# Side-chain choices for a minibinder against tRNA 2-thiouridine synthesizing protein B

Target, from Desulfovibrionales: MLFFVNKPEEKVLERIALVGGDEDKALLLVGDAAVLGTAHWEEKLEDMDVEDIYVAKDAVDARNIELSDNCEVVDYAQMVDLLLGSDEKVVSL

Starting binder, 92 residues: SAADLARLQELGANAENLSKEELKEVLLILMKLFFGGAPVSPKEKSAAVRTAKNIRDVLAKKYGITYDPSGKDTPESIFNESLQVIRQVVKN

A model of the two together, with the target as the first chain:
Amino acid sequence: MLFFVNKPEEKVLERIALVGGDEDKALLLVGDAAVLGTAHWEEKLEDMDVEDIYVAKDAVDARNIELSDNCEVVDYAQMVDLLLGSDEKVVSL
Amino acid sequence: SAADLARLQELGANAENLSKEELKEVLLILMKLFFGGAPVSPKEKSAAVRTAKNIRDVLAKKYGITYDPSGKDTPESIFNESLQVIRQVVKN
Repeated sequence: MLFFVNKPEEKVLERIALVGGDEDKALLLVGDAAVLGTAHWEEKLEDMDVEDIYVAKDAVDARNIELSDNCEVVDYAQMVDLLLGSDEKVVSL
Repeated sequence: SAADLARLQELGANAENLSKEELKEVLLILMKLFFGGAPVSPKEKSAAVRTAKNIRDVLAKKYGITYDPSGKDTPESIFNESLQVIRQVVKN
């Protein structure tokens, strides 16, 4: 299940956990949500069965964020391919 | 940028006949304008919202697509609704 996330709020993580349940989850982080890709959130996301973390390149560059090693930085073309090319359910939060 | 908005409006003028690649371009431009790192004026955001609503509505009508309406005209809500519609169009 792929989640499109634009808010860096813990309430959003609670919704992701509720909607995704025990399923393996992928996150696409844009805008301010890019901070969820930092080491601060790594354990929480792992506990929620988040297996893949994609972070928008312009969000990283604009915020000078140091991402944890388990994140993949993606450009807009790659983000479109994730949102449209996945056979998995896509949830926008 | 003004160029991104102008391109989005050009795509919107042909909304009923957009190709799969042009629909990808619509989503790409919306992400840049709504969630990108560069500043976008309130007027440009408003114009992008109106254009996205038109494309969404034309595609939903043409293909008989339903989506989860928010009732809100925020960039976030319009993007989410546009994504639901475009995803269904592009996948078949």

The site combines a hydrophobic helical face of the target (Tyr76, Met79, Val80, Leu83, Leu84) with strand residues such as Phe4 and Ser92 and a polar rim. The binder meets it with helix 2, the following loop and helix 4.

All structures and outcomes here come from computed predictions of the interface, with no affinity measured. Each mutant is an edit of the current lead, the best binder so far, and is compared with it.

## Helix 4 and the loop after helix 2

Binder Glu76 forms a salt bridge with target Lys7. Does E76S cost any binding? No, predicted binding holds, and the starting design remains the current lead. Serine hydrogen-bonds to target Asn6, perhaps offsetting the lost bridge.

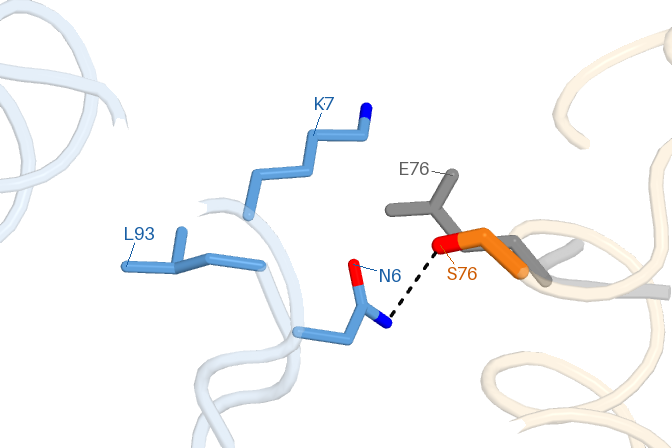
E76S beside target Asn6, Lys7 and Leu93, with the old side chain gray, the new one orange and target residues blue. These views use one predicted model apiece and draw its polar contacts as dashes; the text counts only contacts that most of the models share.

Binder Phe79 rests against target Phe4. Would you expect F79L to help? No, it is predicted to hinder engagement and is dropped. Leucine still meets target Phe4, and helix 2 even gains contacts, but a branched side chain may fit this aromatic partner less well than a flat ring.

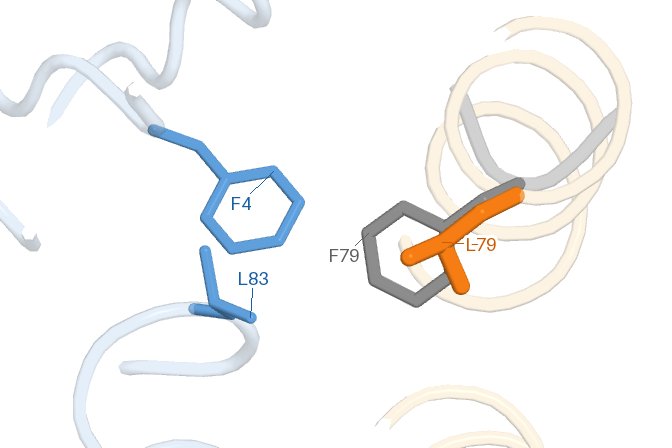
F79L beside target Phe4 and Leu83.

In the binder's loop, Gly36 grazes target Asp58 and Tyr76. How does affinity change with G36Y? Predicted affinity falls sharply, so glycine stays. Tyrosine contacts target Ala56, Asp58, Tyr76 and Met79, but binder Met31 loses target Tyr76 and Val80. The ring may crowd existing packing, or the loop may need glycine's backbone freedom.

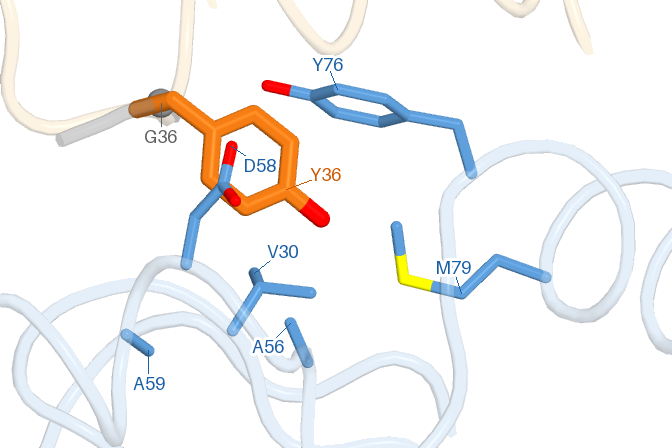
G36Y among target Ala56, Asp58, Tyr76 and Met79.

E76T replaces the binder glutamate paired with target Lys7. Which binds more tightly, this mutant or the current lead? Neither: they are predicted to be equivalent, and glutamate stays. Like serine, threonine hydrogen-bonds to target Asn6, apparently an even trade, although binder Ile86 loses its packing against target Leu84.

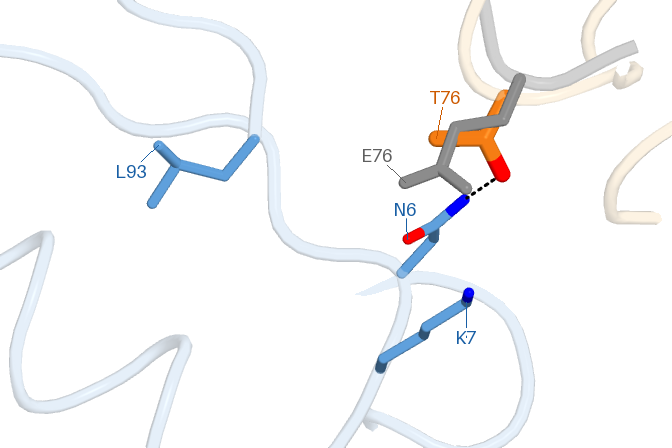
E76T near target Asn6, Lys7 and Leu93.

Binder Gly37 hydrogen-bonds through its backbone to target Asp58. Is G37E worth pursuing? Yes, it is predicted to bind better and becomes the current lead. Glutamate keeps the backbone bond, lies against target Asp58, Ala59 and Ala62, and forms a salt bridge with target Arg63. These gains probably outweigh both the nearby negative charge of Asp58 and a lost hydrogen bond between binder Asn80 and target Ser92.

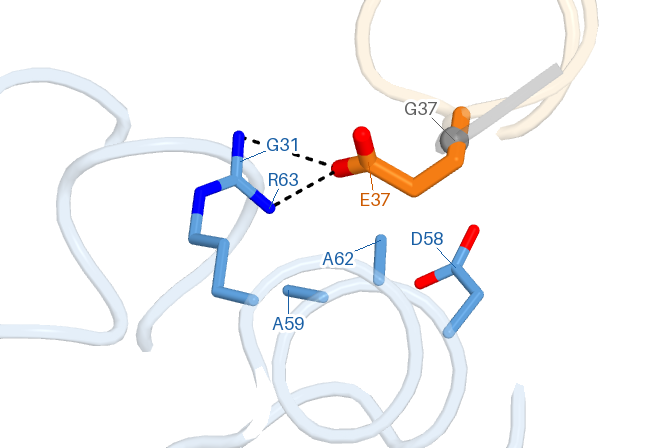
G37E among target Asp58, Ala59, Ala62 and Arg63.

## Along the face of helix 4

Binder Val90 only brushes target Leu84. Does V90A cost anything? No, modelled binding holds, though the edit is not kept. Alanine makes no steady target contact, and binder Arg87 loses its hydrogen bond to the backbone of target Ser86, suggesting that neither interaction contributes much.

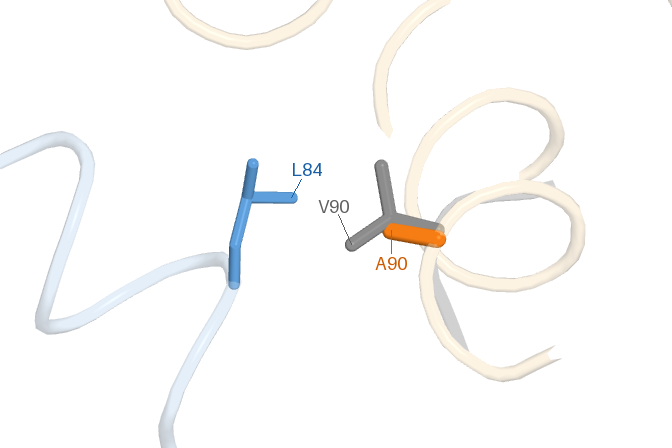
V90A near target Leu84.

Binder Arg87 hydrogen-bonds to the backbone of target Leu83, Ser86 and Glu88 and leans on target Leu84 and Val90. Should R87A help engagement? No, predicted engagement seems unaffected, and arginine stays. Alanine retains only a glancing contact with target Leu84. Arginine's bonds may do little more than repay the cost of ordering it and stripping away its water.

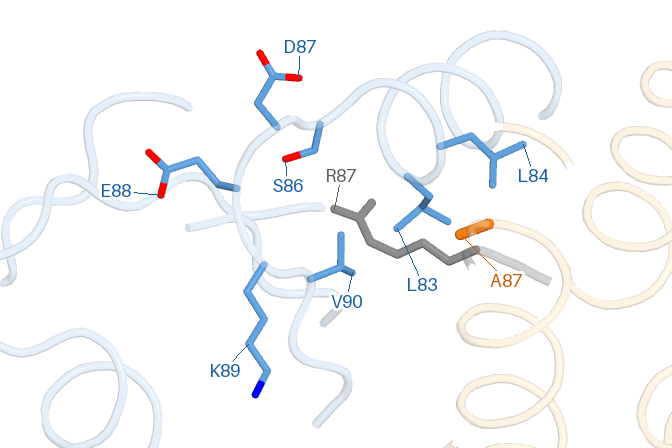
R87A facing target Leu83, Leu84, Ser86, Glu88 and Val90.

In the current lead, binder Glu76 only skims target Asn6 and Lys7. What does E76Y do to affinity? Predicted affinity holds steady, and the edit is set aside. Tyrosine hydrogen-bonds to the backbone of target Phe4 and Leu93 and nestles against both, along with target Asn6 and Ser92. Binder Leu27 gains target Val80, but binder Met31 loses it and binder Phe35 loses target Asn6, so the changes may cancel.

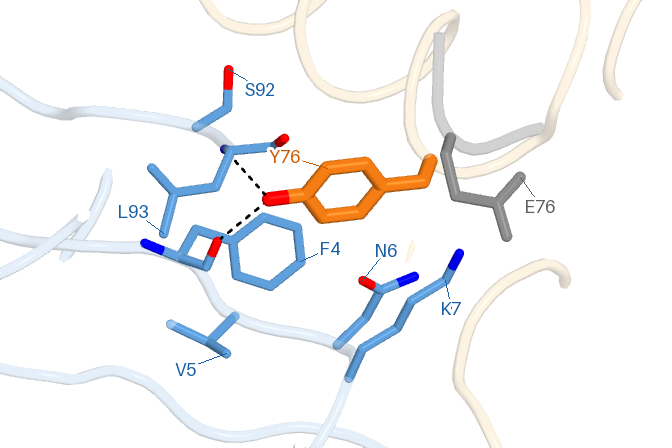
E76Y among target Phe4, Asn6, Ser92 and Leu93.

F79H replaces the binder ring that meets target Phe4. Does the mutant or the current lead bind more tightly? They look equivalent in the prediction, so phenylalanine stays. Histidine keeps the contact, binder Asn80 regains its hydrogen bond to target Ser92, and binder Arg87 loses target Val90. Since leucine fares worse here, a flat ring seems to matter more than hydrophobicity alone.

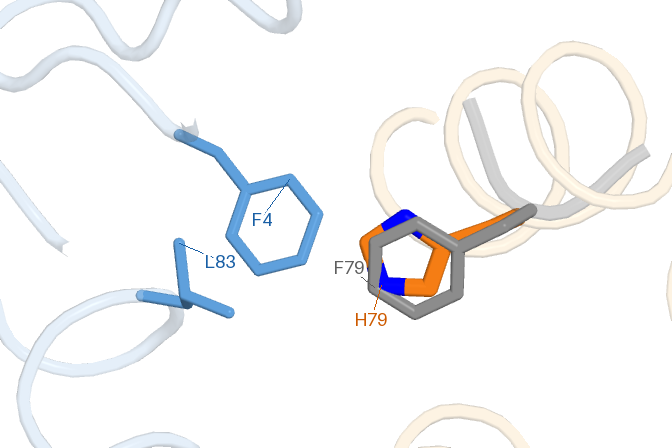
F79H beside target Phe4 and Leu83.

R87Y removes the binder arginine bonded to the backbone of target Leu83, Ser86 and Glu88. Is it worth pursuing? Not for predicted binding, which is unchanged. Tyrosine lies against target Leu84 and hydrogen-bonds to the backbone of target Ser86. Together with alanine, it points to a tolerant position.

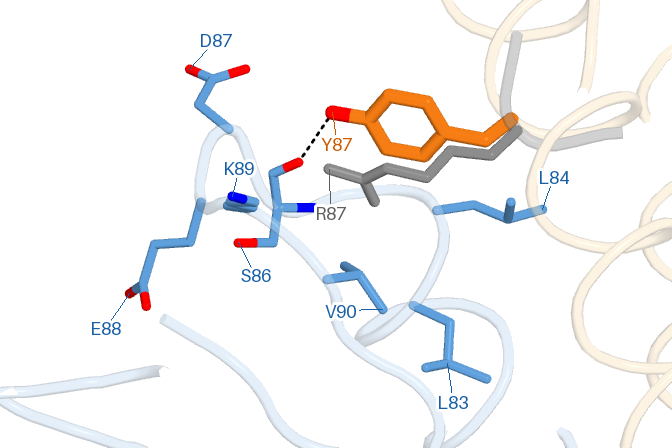
R87Y facing target Leu83, Leu84, Ser86 and Glu88.

Binder Val90 sits just within reach of target Leu84. Is there a cost to V90I? No, computed binding holds, and valine stays. The larger isoleucine makes fuller contact with that leucine, but the spot may be too peripheral to matter.

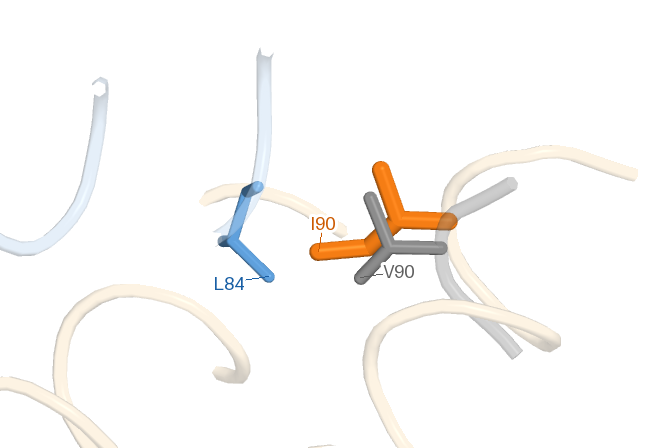
V90I near target Leu84.

Binder Ile86 also touches target Leu84 only lightly. Would you expect I86L to help? Yes, it is predicted to help, and this mutant becomes the current lead. Leucine's own contact remains slight, but binder Leu27 now reaches target Val80 and Leu83. The benefit may be indirect: moving the side chain's branch point could let helix 2 settle against the target.

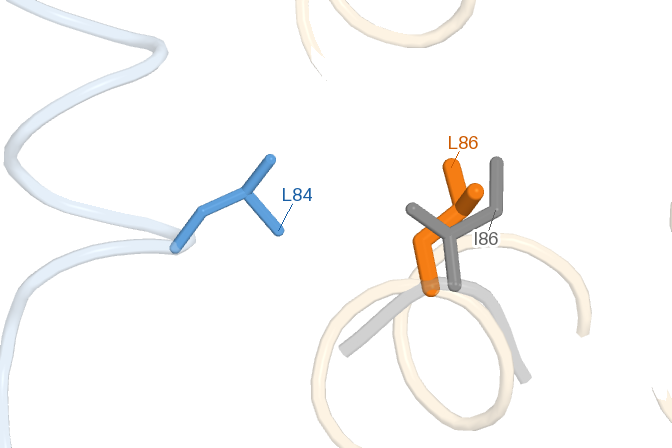
I86L beside target Leu84.

## Helix 2 and its adjoining loop

Binder Leu27 now sits against target Val80, Leu83 and Leu84. How does affinity respond to L27G? Predicted affinity falls, so leucine stays. Glycine scarcely reaches target Val80, and binder Lys91 loses its hydrogen bond to the backbone of target Ser86. Removing the side chain probably leaves a hydrophobic gap, and glycine may also loosen the helix.

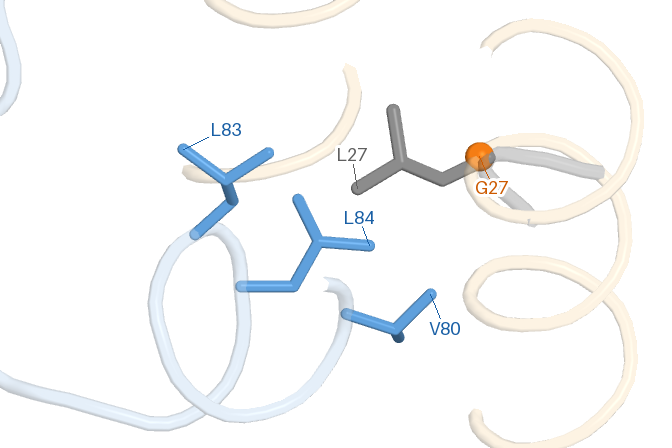
L27G facing target Val80, Leu83 and Leu84.

Binder Lys32 lies along target Tyr76. Which binds more tightly, K32H or the current lead? Neither has a predicted advantage, and lysine stays. Histidine meets the same tyrosine, suggesting that this contact does not need a full positive charge.

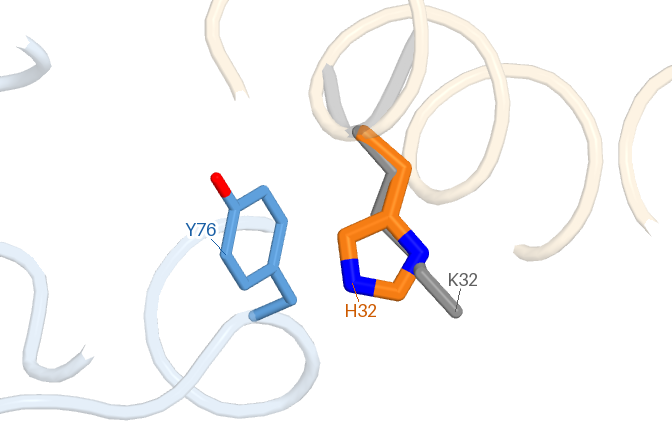
K32H beside target Tyr76.

Binder Ala38 has no lasting contact with the target. Is A38E worth taking forward? Not for binding, which is predicted to be unchanged. Glutamate finds no partner either. Unlike the one at binder position 37, it probably just faces water.

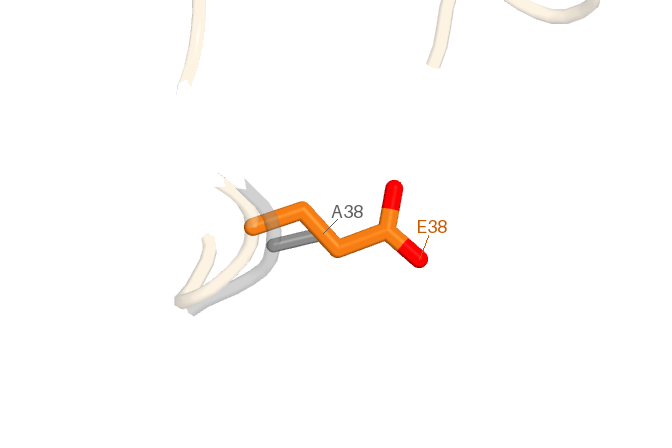
A38E, with no target residue close enough to draw.

K32L replaces the binder lysine resting on target Tyr76. Does it sacrifice any binding? No, predicted binding holds, but the edit is not carried forward. Leucine keeps the tyrosine contact, while binder Met31 loses target Val80. Quite different side chains can apparently supply enough surface here.

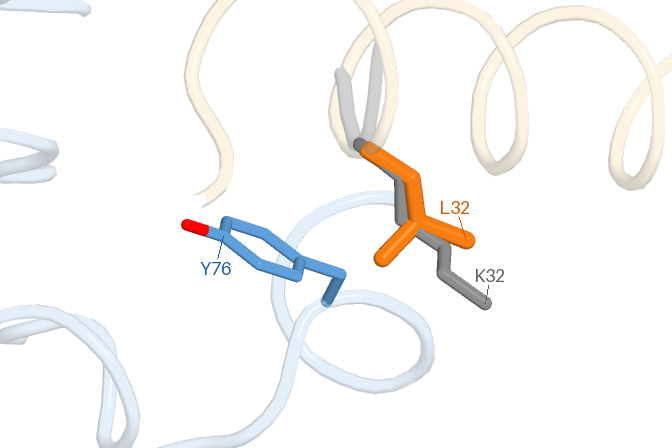
K32L beside target Tyr76.

## Helix 4 at the target's terminal strand

Binder Asn80 touches target Ser92. Should N80I improve engagement? No, it is predicted to hinder it and is dropped. Isoleucine touches the same serine, so the contacts do not explain the loss. A bulky, nonpolar side chain may be a poor neighbor for the serine's hydroxyl.

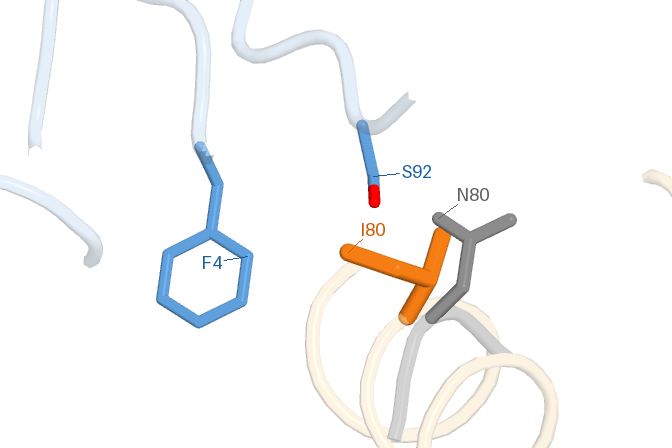
N80I near target Phe4 and Ser92.

N80S shortens that same binder side chain beside target Ser92. What happens to affinity? Predicted affinity holds steady, and asparagine stays. The new serine hardly reaches target Ser92, so polarity or modest size seems more important here than close contact.

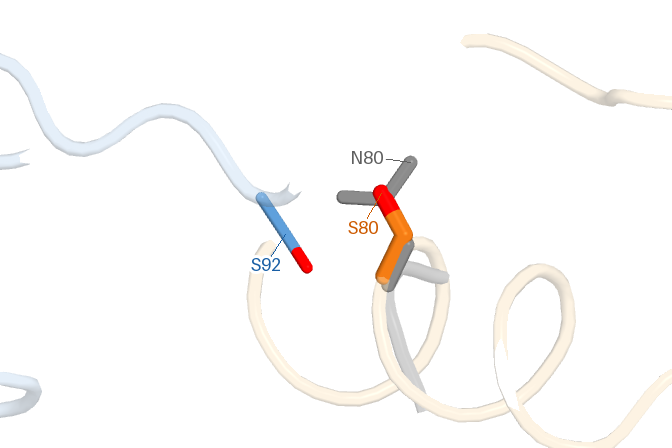
N80S near target Ser92.

## The whole interface

The best design carries G37E and I86L and is predicted to bind far better than the start.

Final binder: SAADLARLQELGANAENLSKEELKEVLLILMKLFFGEAPVSPKEKSAAVRTAKNIRDVLAKKYGITYDPSGKDTPESIFNESLQVLRQVVKN

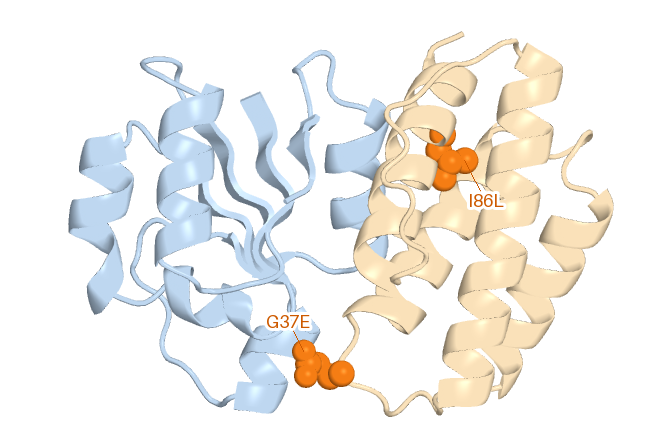
The final complex, with the target pale blue, the binder pale orange and the side chains from G37E and I86L as orange spheres.

The predictions favor hydrophobic cover for target Val80, Leu83 and Leu84, supplied in part by binder Leu27 and apparently helped by leucine at binder position 86. Binder Leu28, Met31, Phe35 and Leu83 also line the modelled interface, though no edit tests them. In the binder's loop, the predictions favor glycine at 36 and a glutamate at 37 that reaches target Arg63. On helix 4, they favor a flat ring at 79 against target Phe4 and a small polar side chain at 80.

Binder positions 32, 38, 76, 87 and 90 accept the alternatives tried with little predicted change, even when contacts are added or removed. The choices to avoid in the binder are a bulky ring at 36 above all, along with glycine at 27, leucine at 79 and isoleucine at 80.